Minibinder variants against a Rhodobacterales hydratase

Target hydratase sequence: MTLNLSSRWTPTHAEFAEFARISGDDNPIHLDDGIYAIGGFPRPVAHGTLIYARLWAMLREERPMARPELHMLVFPNPCYAGEEVRLEVTQEEEGAPVFLRAIRAIDDSELLIGELEVQ

Starting binder sequence: LRKAYLNFLRVISQAMLRAATKPPIVTIPVNETPNLEDDPDVEDPETITINSILIKKHGPGSTTLKFRIKWR

Folding the sequences together gives this model.
């Protein structure tokens, strides 16, 4: 059965702070107002796992019996608060890999590229 | 963020945090069996096992993450 899920999400600084608290990943790159960061991002960036969590939730809601085993995730570009993201979960047919995408809506930059083997 | 995935996400997030101070390519041992669901109202939650997470940092802003989930 074909899977083709799409959603939009505009991340907030509050979401970054909450995820840092619940995940324990409080790396300053996610929380600091980055105008003072040397060699870093100019603004706080989303945890890659926060983006992944939203895509995972979409998959689990639609396919609660899916049991993905091998996960490969790439985070090519930073995800900033206030910038709309398109979240996409696709699968050509049952047993095929599940593809995850998070895309910055304004310029089509990839924020997350994922491939999951679902059996 | 749904409560149902919190334990699973913590395992991955903690591995990424640990890798932040490591060489560009590292395998983080995890060896955890979290309940997939952290909501006490959920009966008989599934468990999963993650033994290790491979993390590759590609220059200043790009990261690759690879791991396998074993389902109960």
């Amino acid at each position: 059965m074909t899977l083709n899920l799409s959603s939009r999400w505009t991340p907030t600084h509050a979401e970054f702070a909450e995820f840092a608290r619940i995940s324990g990943d409080d790396n300053p790159i996610h929380l600091d107002d980055g105008i003072y960061a040397i060699g870093g991002f100019p603004r706080p960036v989303a945890h890659g796992t926060l983006i992944y969590a939203r895509l995972w939730a979409m998959l689990r809601e639609e396919r609660p019996m899916a049991r993905p085993e091998l996960h490969m995730l790439v985070f090519p570009n930073p995800c900033y608060a206030g910038e709309e993201v398109r979240l996409e979960v696709t699968q050509e047919e049952e047993g095929a890999p599940v593809f995850l995408r998070a895309i910055r809506a304004i310029d089509d930059s990839e924020l997350l590229i994922g491939e999951l083997e679902v059996q | 963020l749904r409560k149902a995935y919190l334990n699973f996400l913590r395992v991955i997030s903690q591995a990424m945090l640990r890798a932040a101070t490591k060489p560009p390519i590292v395998t983080i041992p995890v060896n955890e069996t979290p309940n997939l669901e952290d909501d006490p109202d959920v009966e008989d939650p599934e468990t999963i096992t993650i033994n290790s997470i491979l993390i590759k940092k590609h220059g200043p802003g790009s990261t690759t993450l690879k791991f396998r989930i074993k389902w109960r």

Every structure and binding effect described here was predicted by computation, not measured.

Trial 1. Scored F8K. Predicted verdict: a large loss. In the binder's helix, F8 had rested against the target's aromatic Y52 and W56. The lysine variant could not be placed on the target with confidence, so its contacts were unknown, but a charged side chain probably suited this hydrophobic patch poorly. The starting design remained the baseline.

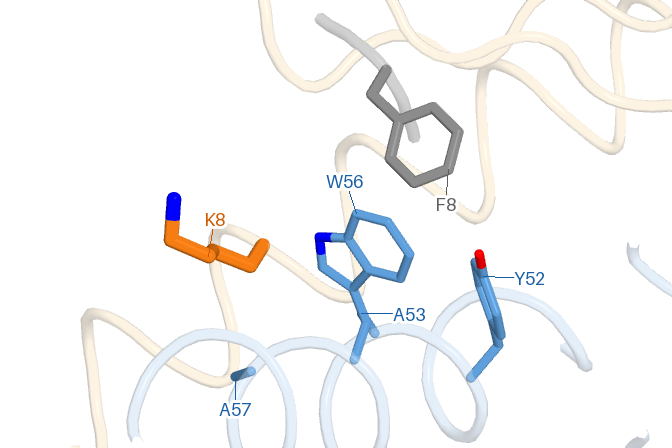
F8K laid onto the earlier design's pose, with the old side chain in gray, the new one in orange and target residues Y52, A53, W56 and A57 in blue. These views use one predicted model apiece and draw its polar contacts as dashes; only those that persist from model to model count as bonds in the text.

Trial 2. The binder with I69T was expected to bind more tightly than the baseline. In the binder's last strand, I69 had paired backbone to backbone with target E69 and touched target H71. Threonine kept both contacts and added hydrogen bonds to H71 and the backbone of target P68. It probably helped by retaining a branched shape suited to a strand while offering a hydroxyl to polar neighbors. I69T was carried forward.

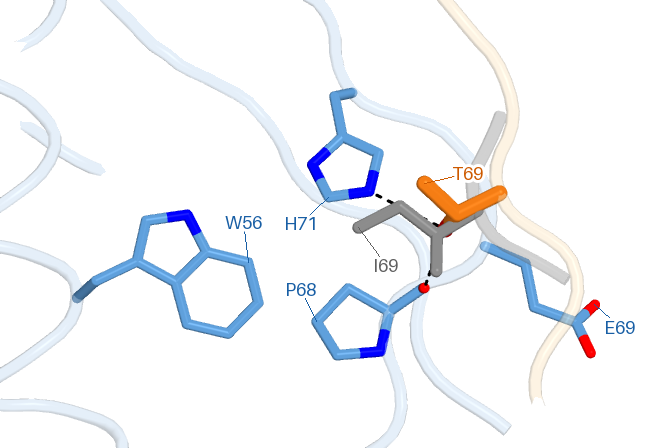
I69T beside target W56, P68, E69 and H71.

Trial 3. Y5K+L17H left a much weaker predicted binder and was dropped. In the helix, Y5 had lain against target W56 and R60; lysine gave up that packing and put a positive charge near R60. H17 kept the leucine's contacts with target D25 and N27 and added a hydrogen bond to D25. The lost ring and the charge repulsion seemed the likelier cause, although the mutations were not tested separately.

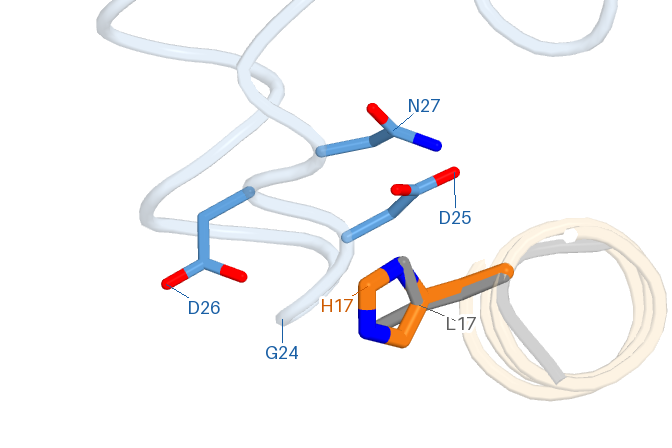
L17H beside target G24, D25, D26 and N27.

Trial 4. Scored K66V. Predicted verdict: a loss. From the binder's last strand, K66 had reached both L70 and M72 of the target, whereas the shorter valine reached only M72. The hydrocarbon stem of a lysine can supply useful packing, and losing it may have outweighed the contacts gained elsewhere, including a salt bridge from binder E46 to target R60. The baseline was unchanged.

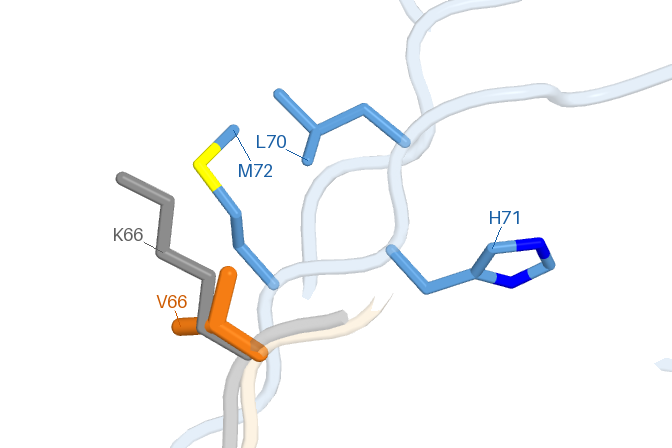
K66V beside target L70, H71 and M72.

Trial 5. The binder with T63S+W71Q was expected to bind far less tightly than the baseline. At one end of the last strand, S63 preserved the backbone hydrogen bond to target F75. At the other, W71 had touched target W56, R67 and P68 and hydrogen-bonded to the P68 backbone, while glutamine retained only the R67 contact. Removing the broad indole ring was the more plausible cause, though it was not isolated. Neither mutation was kept.

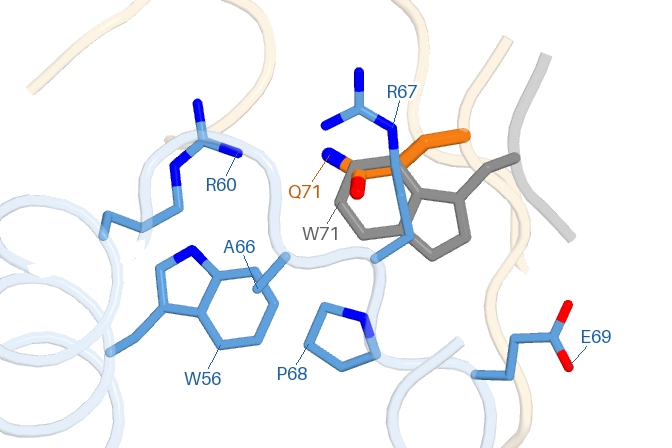
W71Q among target W56, R60, R67 and P68.

Trial 6. R68Y left a weaker predicted binder and was set aside. Arginine and tyrosine at this strand position both lay against target L70, so the direct contacts did not explain the loss. R68 had formed a salt bridge with target E69 in the starting design, suggesting that its charge might be useful, but the baseline did not show that bridge.

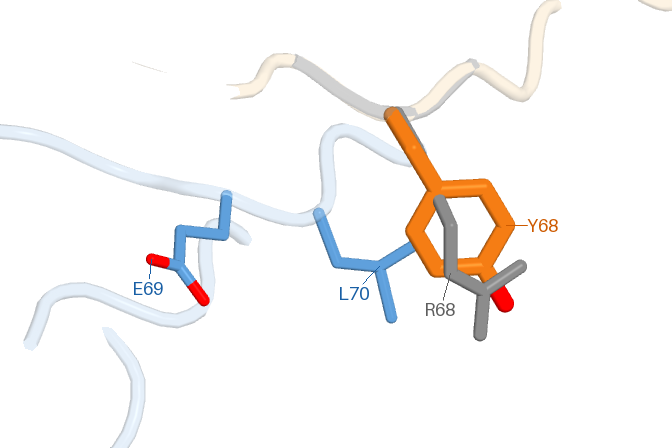
R68Y beside target E69 and L70.

Trial 7. Scored E46Q. Predicted verdict: neutral. E46, in a binder loop, had rested against target R67 and formed a salt bridge with it. The uncharged glutamine only grazed target R60 and R67. The bridge apparently contributed little overall, as is common for charge pairs exposed to water. The baseline retained E46.

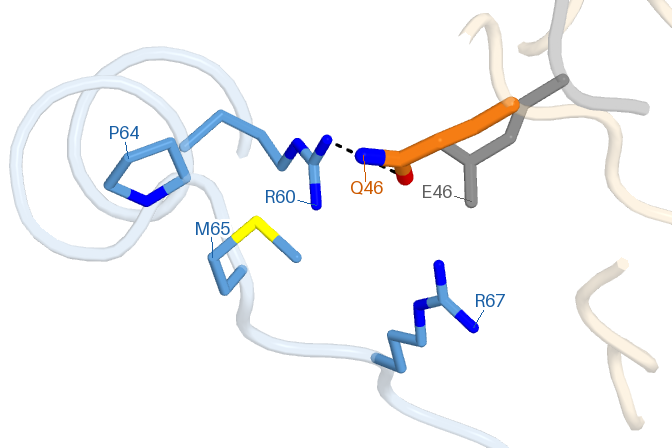
E46Q near target R60, P64, M65 and R67.

Trial 8. The binder with L9M was expected to bind far more tightly than the baseline, in which this helix residue had touched only target A53. Methionine reached target F19, T49, Y52, A53 and W56, and nearby binder I12 gained a contact with Y52. The longer, unbranched side chain probably followed the shape of this largely hydrophobic pocket better than leucine could. L9M joined I69T in the baseline.

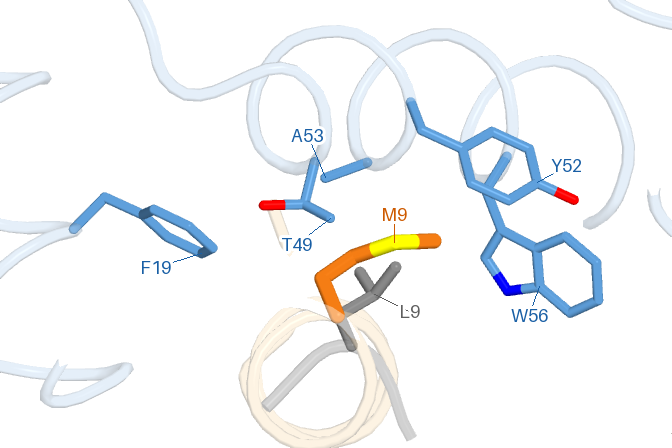
L9M among target F19, T49, Y52, A53 and W56.

Trial 9. Y5D+A20E left a weaker predicted binder. Y5 had spanned target W56, A57, R60 and E61, with a hydrogen bond to E61, whereas aspartate touched and hydrogen-bonded to W56 alone. Farther along the helix, A20 had made no steady contact; glutamate hydrogen-bonded to target N27 but brought its negative charge close to target D25. Lost packing, repulsion or both could have been responsible, and the pair was discarded.

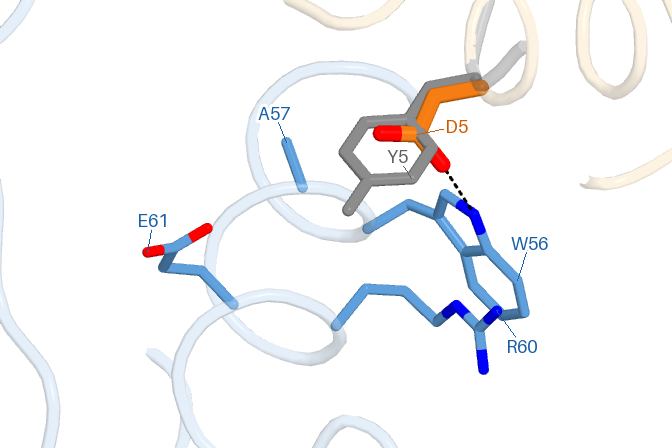
Y5D beside target W56, A57, R60 and E61.

Trial 10. Scored F8Y. Predicted verdict: a large loss. In this baseline, F8 of the helix touched target W56 and H71, and tyrosine kept only W56. The added hydroxyl may have lacked room or a hydrogen-bonding partner. Together with F8K, this suggested a site with little tolerance for polar groups, and F8 stayed.

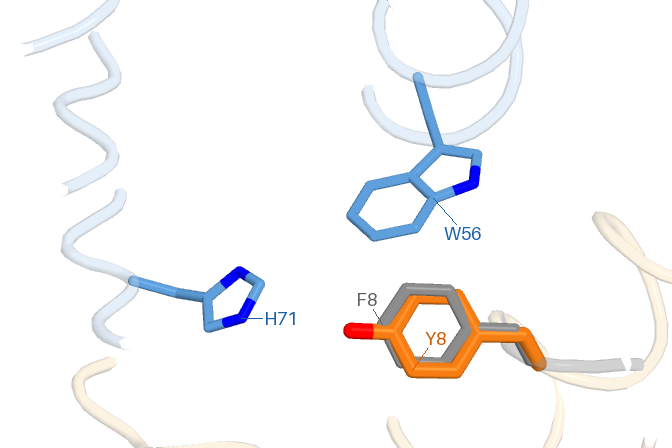
F8Y beside target W56 and H71.

Trial 11. The binder with P34V+K66V was expected to bind more tightly than the baseline. Position 34, in the binder's second strand, made no steady target contact as either residue. V66 again touched target M72 and lost L70, while binder T64 gained a contact with target V74. Since K66V alone had been a loss in trial 4, the contacts did not readily explain the gain. Replacing proline may have steadied the second strand, but P34V was never tried alone, and the baseline had also acquired L9M in the meantime. Both mutations were carried forward.

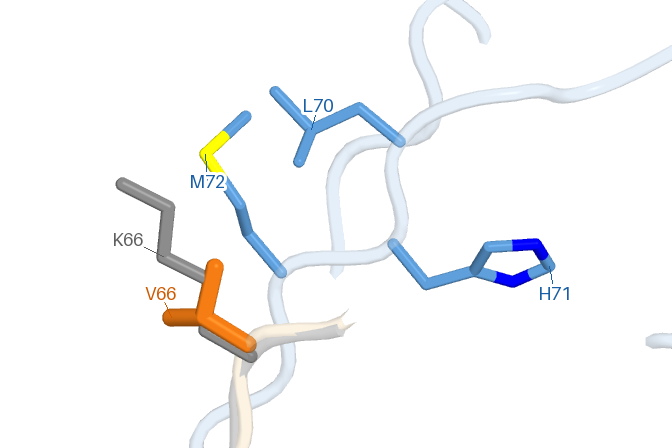
K66V, from P34V+K66V, beside target L70, H71 and M72.

Trial 12. L17K+T69R left a much weaker predicted binder and was not kept. In the helix, K17 exchanged packing against target D25 for a hydrogen bond to the backbone of target G24. In the strand, R69 still bonded to the backbone of target P68 and touched target E69, but lost the backbone pairing with E69 and both interactions with target H71. Binder F8 also lost touch with H71. The long arginine may have disturbed the strand pairing, although K17 could have contributed to the loss.

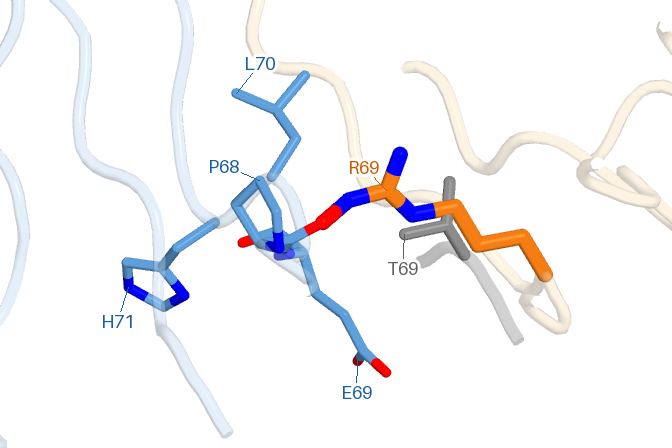
T69R beside target P68, E69, L70 and H71.

Trial 13. Scored M9F+I25L. Predicted verdict: a loss. Phenylalanine kept the methionine's contacts with target Y52, A53 and W56 but missed F19 and T49. Position 25, in the binder's first strand, had no steady target contact before or after. A rigid ring probably fitted the pocket less well than a flexible chain, though an effect of I25L on the binder's fold could not be excluded. The baseline stood.

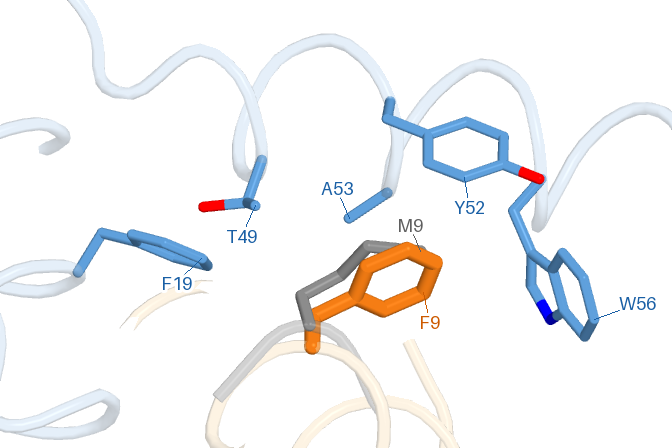
M9F among target F19, T49, Y52, A53 and W56.

Trial 14. The binder with T64V was expected to bind about as tightly as the baseline. Threonine and valine, which are nearly the same shape, both leaned on target V74 from the last strand. The hydroxyl seemed to matter little here, and T64 was retained.

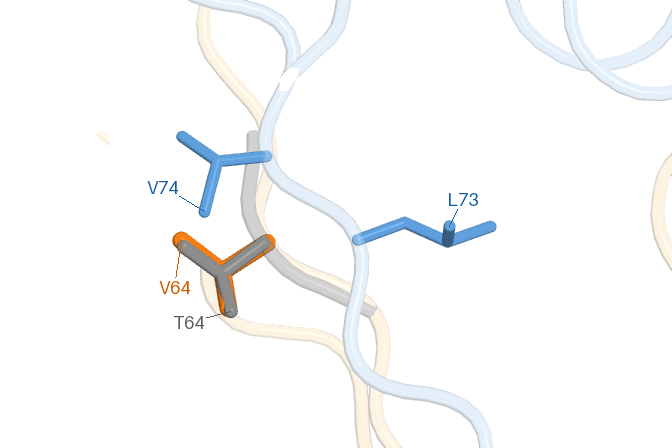
T64V beside target L73 and V74.

Trial 15. Y5F left a binder predicted to be about equally good. Phenylalanine preserved the helix's packing against target W56, A57 and R60. The hydrogen bond to target E61 disappeared, as did the salt bridge from binder R2 to that residue. The ring therefore seemed more important than the hydroxyl, consistent with the losses of the variants containing Y5K and Y5D. Y5 stayed in the baseline.

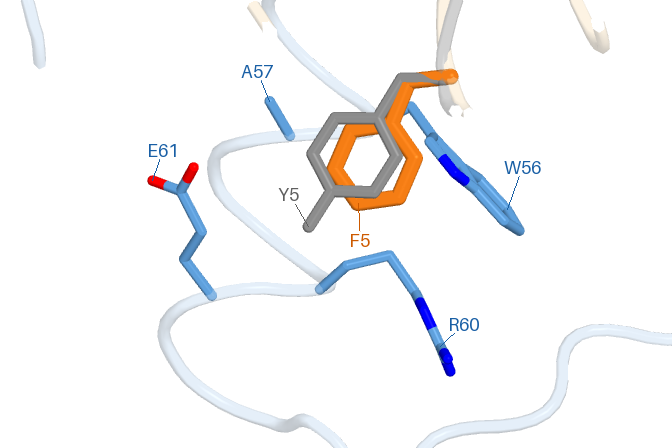
Y5F beside target W56, A57, R60 and E61.

Trial 16. Scored L17M+P40D. Predicted verdict: neutral. In the helix, methionine kept the leucine's contact with target D25 and added one with target G24, while binder loop position 40 had no steady contact as either residue. Extra reach along this target loop appeared to offer little, unless the two mutations offset each other. Neither was adopted.

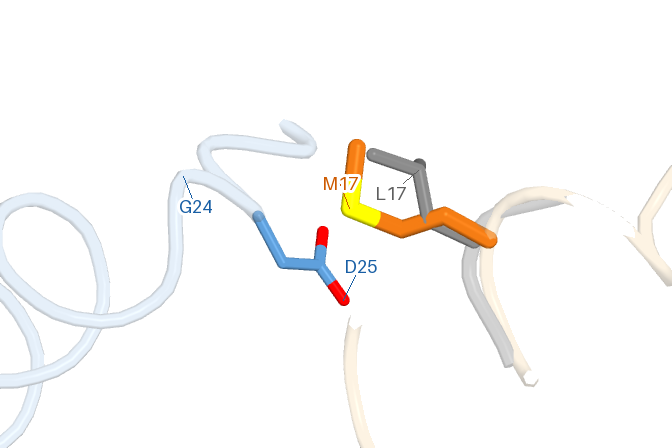
L17M beside target G24 and D25.

Trial 17. L17Y left predicted binding about the same. Tyrosine rested against target D25 just as leucine had. Elsewhere on the helix, binder S13 gained a contact with target F19 and binder L6 lost one with target I22. Position 17 seemed to have room for a ring without benefiting from it, and L17 was retained.

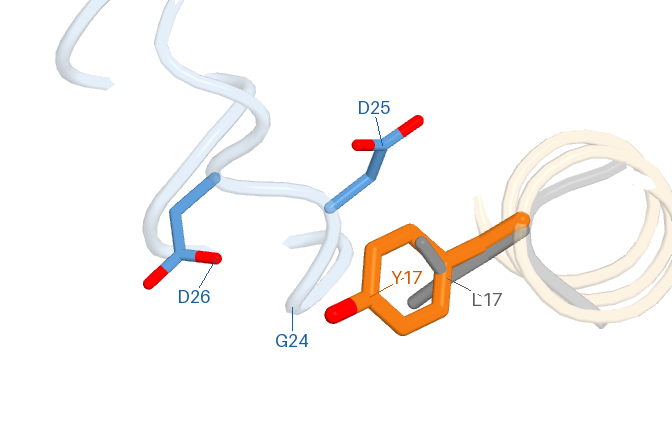
L17Y beside target G24, D25 and D26.

The best design overall was that of trial 11, carrying L9M+P34V+K66V+I69T. It was predicted to bind far better than the start, and its interface was modelled with confidence.

Final binder sequence: LRKAYLNFMRVISQAMLRAATKPPIVTIPVNETVNLEDDPDVEDPETITINSILIKKHGPGSTTLVFRTKWR

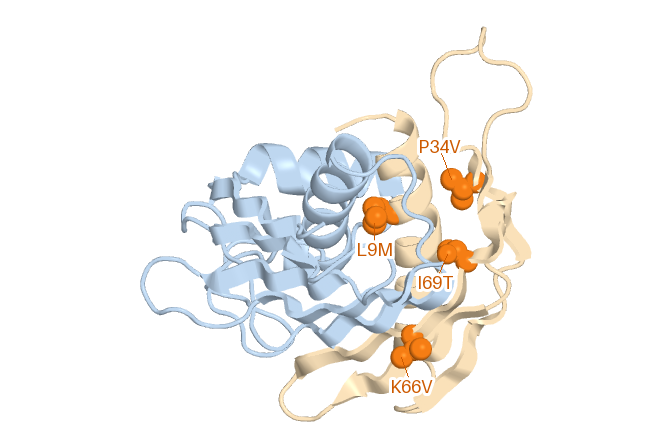
The whole final complex, with the target in pale blue, the binder in pale orange and the side chains changed by L9M+P34V+K66V+I69T as orange spheres.

Against this target, the predictions favored a helix presenting hydrophobic side chains to the surface around target Y52, A53 and W56. Binder position 9 did best with flexible methionine, position 8 with phenylalanine, and position 5 with an aromatic ring, either tyrosine or phenylalanine. They also favored a strand, binder residues 63 to 69, paired through its backbone with target E69 to F75. There, position 69 was best as threonine, small and able to hydrogen-bond to target H71, and the best designs kept tryptophan at 71 against target W56, R67 and P68. Valines at binder positions 34 and 66 were supported only as a pair.

The predictions were tolerant at binder positions 17 (leucine, methionine or tyrosine), 46 (glutamate or glutamine) and 64 (threonine or valine). They argued against a charge or hydroxyl at position 8, tyrosine at 68, and K66V on its own. On the less certain evidence of paired mutations, they also disfavored a charged residue at 5, phenylalanine at 9, glutamate at 20 near target D25, arginine at 69 and glutamine at 71.